User: A histidine on a strand, with several arginines nearby, marks a site on a PTS EIIA type-2 domain-containing protein from Pseudomonadota. How does a 65-residue minibinder fit there?

Target: MIRLSTRLVEGAVAADLICSGKSDLLAQLSVIAAENYFVDADAVLDGMVERERLGPTGFGGGTAIPHCKVSGIDMPVAVFVRLSKSVPYDAVDDEPVDLVCALISPAQDGASHLRALAEVSRLFRDEKFRAQLRGAADSSAMYAVLTFSEERDAA

Starting binder: SLSPGEKEALRRRYQREHPDLLIAAADAKDDGLPFESPSVRRWAEDEARRLGIDLDDLEIVFDIL

Predicted complex (target, then binder):
Amino acid sequence: MIRLSTRLVEGAVAADLICSGKSDLLAQLSVIAAENYFVDADAVLDGMVERERLGPTGFGGGTAIPHCKVSGIDMPVAVFVRLSKSVPYDAVDDEPVDLVCALISPAQDGASHLRALAEVSRLFRDEKFRAQLRGAADSSAMYAVLTFSEERDAA
Amino acid sequence: SLSPGEKEALRRRYQREHPDLLIAAADAKDDGLPFESPSVRRWAEDEARRLGIDLDDLEIVFDIL
């Protein structure tokens, strides 16, 4: 699923990330993105912060998809993290968030962004998928869960 | 057109049942993409089919954000 419309590399997956709050989370996501993709950390952070001004990107069940659009990439890329301790995110159900997928999309391709967002959202709506991510022992196990879902969703 | 109360009821239902659609609609609007644009129409049709929801209702929700 994520690989077909969204690039995800293993280095962009982190388990048990320690964050002090929403602002720290967005900053850490931007650094991980810059470490793994051809994107600028400041541009990603600024883009995610600006997007949050339209409305929070947490949609319940402890999940959030902070996102932004940047120039210099040709397809959406993702950073996927599980937090060691959930953080307040102003999600629609007022629950704190522990599963986060930052989605960074090309500035000139709204169709690819909408498709990628729909794919990640579908995964996060699946309670079994969330349980698998929460039960994963480490980032390698999380990555395996994320790539295994591609086979089931490819049909 | 729907009354303000009817629109608010629809928005609340989508917030409970389809919060991902609200997030995507906000993204499209931030990009200046109207509902009738090819990319938004394709997305909306695919999501409506996948979720079994009324495309006209999704357009109303899109417009009121």

Reply: Every structure and binding outcome here is computed, not measured. The binder's second and third helices make most of the contacts. Its D27 hydrogen-bonds to that histidine, target H67, and to target H113, and forms a salt bridge with target R51. Each round is compared with the parent, the best design so far.

User: The first round is I23V+E47R. Binder I23 rests on target T57 and F59 and makes a backbone hydrogen bond to R51, while E47 grazes target A118. Upgrade or downgrade?

Reply: A predicted downgrade, so the parent stays. No reliable pose emerges. Valine may underfill the space, or arginine may be repelled by this positive surface; the pair can't be separated.

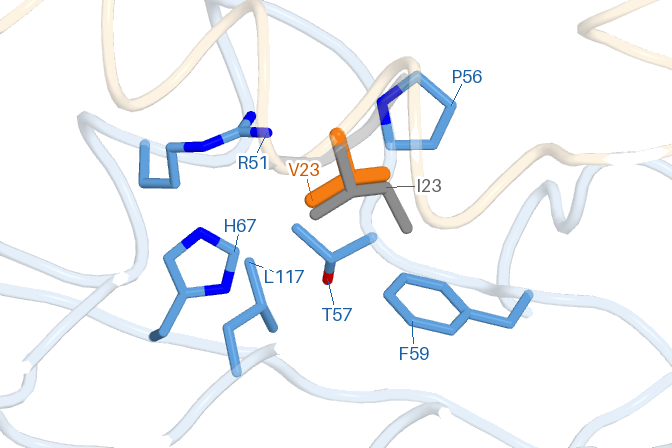
I23V near target R51, T57 and F59, with the old side chain gray, the new one orange and target residues blue. In every panel, a dashed line is a polar contact in that particular model; only those that persist from model to model count as bonds in the text.

User: Binder D30 lies against target L54. What's the verdict on D30S?

Reply: Favourable: predicted binding improves, and this becomes the parent. Serine only brushes L54, and binder A28 now meets target L114. Removing a charge from beside a greasy leucine plausibly helps.

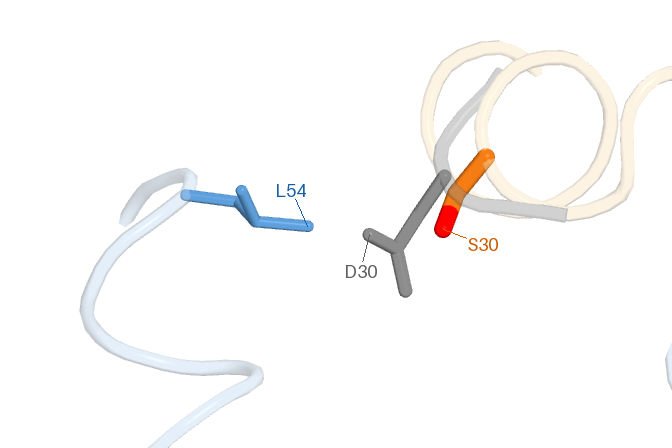
D30S beside target L54.

User: Neither binder L33, in a loop, nor L51, in the third helix, keeps contact with the target. Is L33E+L51A bad news?

Reply: No, it's very good news in the predictions, and both swaps carry forward. E33 forms a salt bridge with target K69, while A51 stays out of contact. The pose also shifts: binder P19 moves from target V92 to R125, and D20 trades target F59 and its R125 salt bridge for packing on A118 and R122. The new charge pair or the reseating could explain the gain, but neither swap can be credited alone.

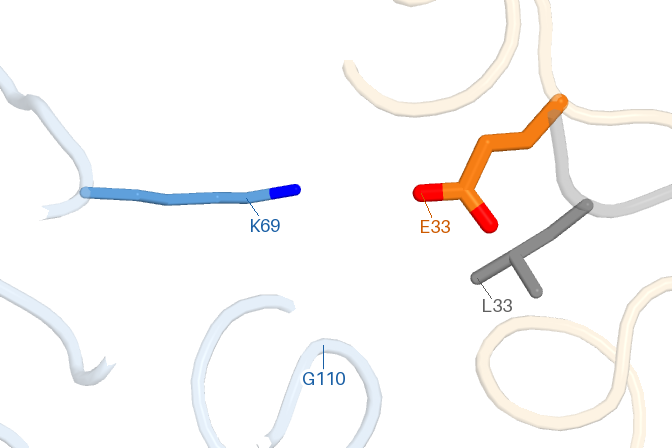
L33E with target K69 and G110.

User: Binder P34 has no lasting target contact, and R42 sits on target A111, close to R115. Is binding impaired by P34S+R42E?

Reply: Not at all; it's predicted to be enhanced, making this the parent. E42 keeps the A111 contact and forms a salt bridge with R115. Turning repulsion into attraction is the likely reason, though S34, still away from the target, may contribute.

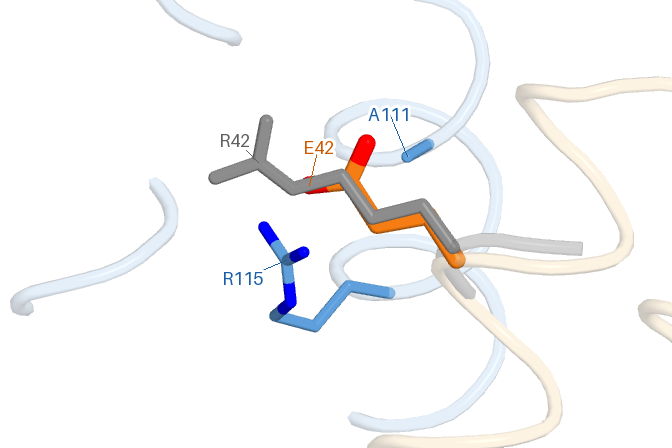
R42E with target A111 and R115.

User: Binder A25 makes no regular target contact. Categorise A25L: affinity-enhancing, affinity-reducing or affinity-neutral.

Reply: Affinity-reducing, as modelled, so it is dropped. Leucine doesn't engage the target either, leaving the loss unexplained by contacts. Its bulk might disturb the binder's own packing.

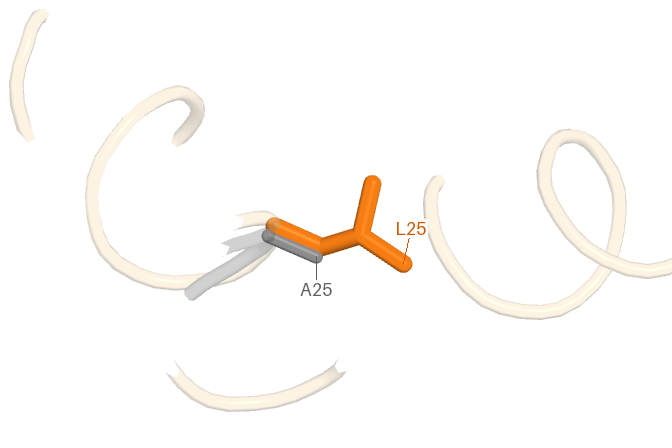
A25L, with no target residue close enough to draw.

User: Binder D20 touches target A118 and S121 and pairs with R122. W43 covers target A111, L114 and R115, hydrogen-bonding to the L114 backbone. Is D20E+W43M an upgrade or a downgrade?

Reply: A large predicted downgrade, with no dependable pose, so the parent stands. Methionine lacks tryptophan's broad ring and its hydrogen-bond donor, and glutamate may overshoot aspartate's position. Either could be responsible.

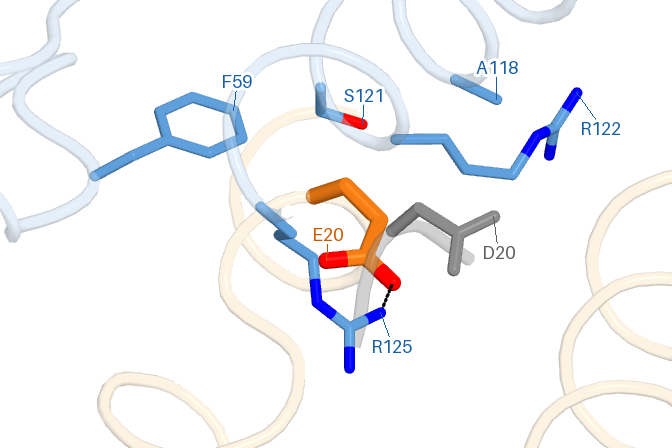
D20E among target A118, S121, R122 and R125.

User: Binder I23 now nestles against target F59 and L117, and D46 forms a salt bridge with target R115. What's the verdict on I23F+D46Q?

Reply: Very unfavourable, with much weaker predicted binding; neither is kept. F23 additionally reaches target T57 and I65, while Q46 holds R115 by just a hydrogen bond. Binder E17 and D20 engage target R125 and A24 meets A118, which D20 leaves. Despite the added contacts, the ring may wedge the helix out of place, or the lost charge may be costly.

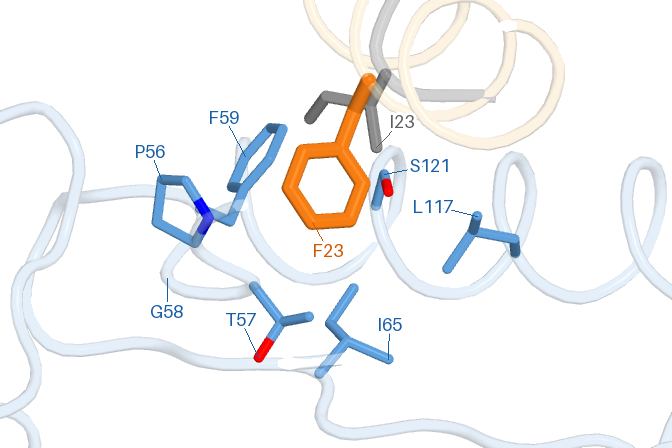
I23F among target T57, F59, I65 and L117.

User: Binder E17, in the first helix, has no stable target contact. Is E17D bad news?

Reply: No, neither good nor bad in the predictions, and the parent stays. D17 also stays clear of the target, so shortening this acid probably changes little.

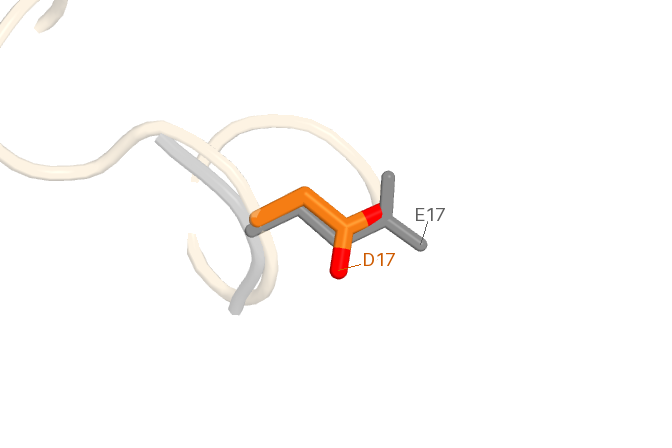
E17D, with no target residue in drawing range.

User: Binder D31 forms a salt bridge with target K69. Is binding impaired by D31A?

Reply: No, predicted binding is preserved, though without a gain the swap isn't adopted. Alanine loses the contact entirely, which suggests this bridge adds little. Exposed charge pairs often gain little over contact with water.

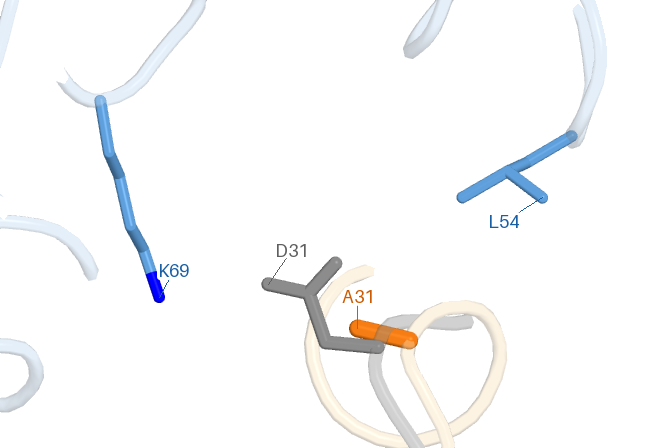
D31A near target L54 and K69.

User: Back to binder D46 and its bridge to target R115. How would you categorise D46E?

Reply: Affinity-neutral by prediction, so the parent is unchanged. Glutamate keeps the bridge, presumably because the flexible arginine accommodates either length of acid.

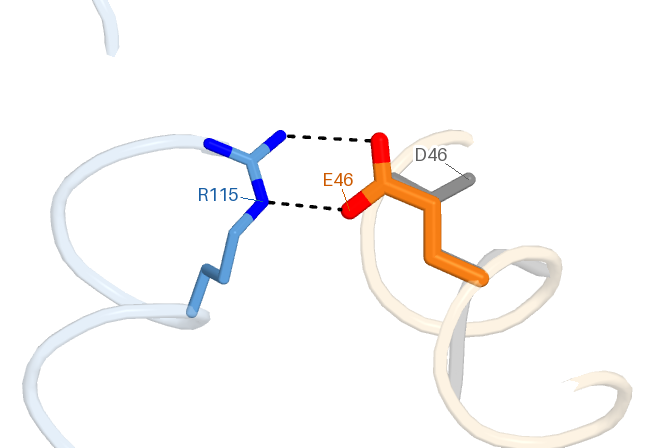
D46E facing target R115.

User: And E17D+D46E, combining the position off the target with the one paired to target R115? Upgrade or downgrade?

Reply: Neither; a predicted sideways move, not carried forward. D17 now skims target R125 and E46 keeps its bridge. Both charges survive, which probably explains why the pair behaves like each single swap.

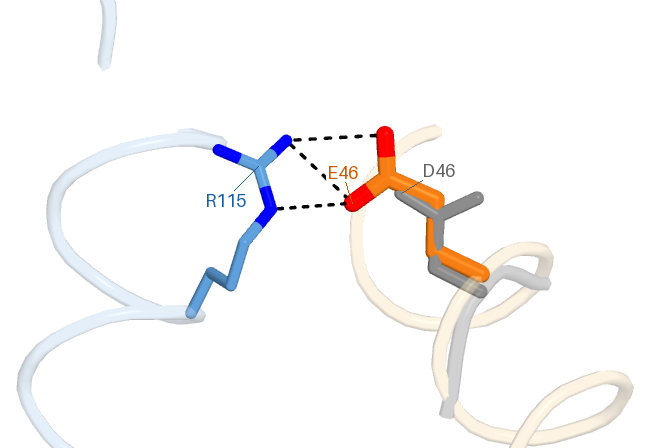
D46E and target R115 in the double variant.

User: What's the verdict on D46E+E59R? Binder D46 pairs with target R115, and binder E59, in the fourth helix, has no persistent target contact.

Reply: Neutral. Computed binding is about the same, and the parent remains. E46 holds the bridge and R59 stays off the target, so this charge reversal seems too remote to matter.

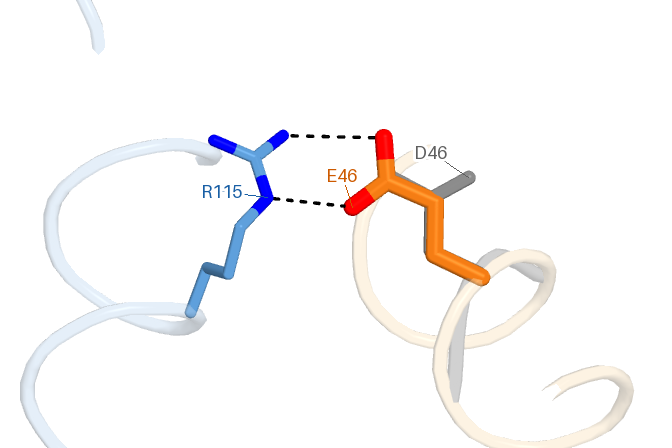
D46E next to target R115.

User: Binder S39 sits against target G110, and E47 now forms a salt bridge with target R122. Is S39D+E47D bad news?

Reply: Yes, very bad news for predicted binding, and both are discarded. D39 still touches G110, but D47 loses hold of the target. Aspartate appears too short to reach R122, although crowding a charge against the glycine could also hurt.

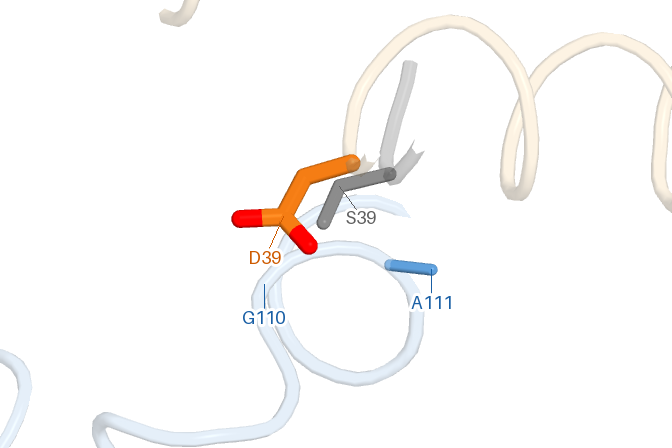
S39D beside target G110 and A111.

User: Binder D20 lies on target A118 and S121 and bridges to R122. D27 pairs with target R51, hydrogen-bonds to H67 and H113, and touches L117. Is binding impaired by D20F+D27E?

Reply: Yes, severely in the predictions, so the parent stays. The variant has no trustworthy pose. Phenylalanine cannot form a salt bridge, and an extra carbon at 27 may misalign an acid serving several partners. The blame can't be divided.

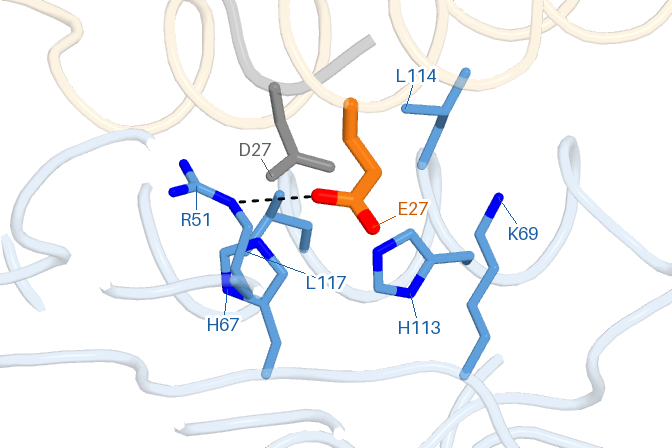
D27E among target R51, H67, H113 and L117.

User: Binder E42 touches target A111 and bridges to R115, while W43 spans A111, L114 and R115 and bonds to the L114 backbone. Categorise E42S+W43I.

Reply: Strongly affinity-reducing, as computed, and not kept. S42 barely reaches R115. I43 still meets L114 and R115 but loses A111 and the hydrogen bond. The pose slips toward its earlier seating, with binder P19 back on target V92 and D20 on F59 and R125. Losing both charge and ring probably loosens the third helix's grip.

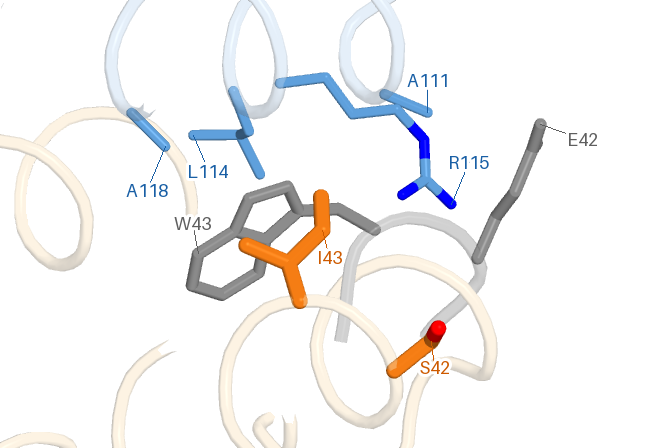
W43I and E42S against target A111, L114, R115 and A118.

User: Binder V40 makes only glancing contact with target L114. Is V40A an upgrade or a downgrade?

Reply: A large predicted downgrade, with no convincing pose, so valine stays. So faint a contact hardly explains that. Valine may instead brace the binder's helices or its neighbour W43.

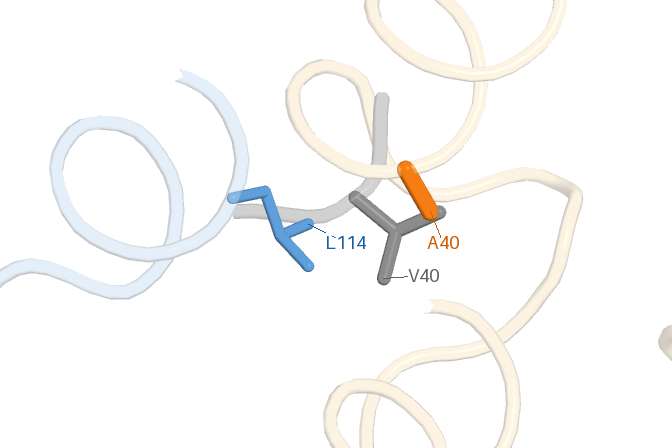
V40A near target L114.

User: Which design comes out best, and what does this target want?

Reply: The parent from round four, carrying D30S+L33E+P34S+R42E+L51A. It is predicted to bind far better than the start, with a confidently modelled interface.

Final binder: SLSPGEKEALRRRYQREHPDLLIAAADAKSDGESFESPSVREWAEDEARRAGIDLDDLEIVFDIL

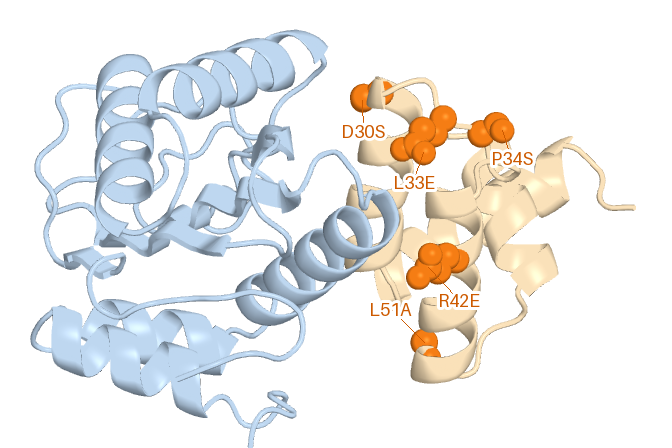
The final complex, target pale blue and binder pale orange, with side chains that differ from the start as orange spheres.

The predictions favour acids placed to meet the target's positive residues. Binder D27 serves target R51, H67 and H113; D20 and the longer E47 pair with target R122; E42 and either acid at 46 pair with target R115. Target K69 seems less demanding: binder D31 is dispensable, and the E33 bridge isn't a steady feature of the final model.

Between these charges, the predictions favour closely fitted hydrophobic side chains: binder I23 on target F59 and L117, and W43 across target A111, L114 and R115, with V40 nearby. Small, uncharged serines suit binder 30, beside target L54, and 39, beside target G110.

They argue against a positive charge facing target R115, enlarging binder A25 or shrinking V40. Resizing binder 20, 23, 27, 43 or 47 also looks risky, though those losses all come from paired swaps.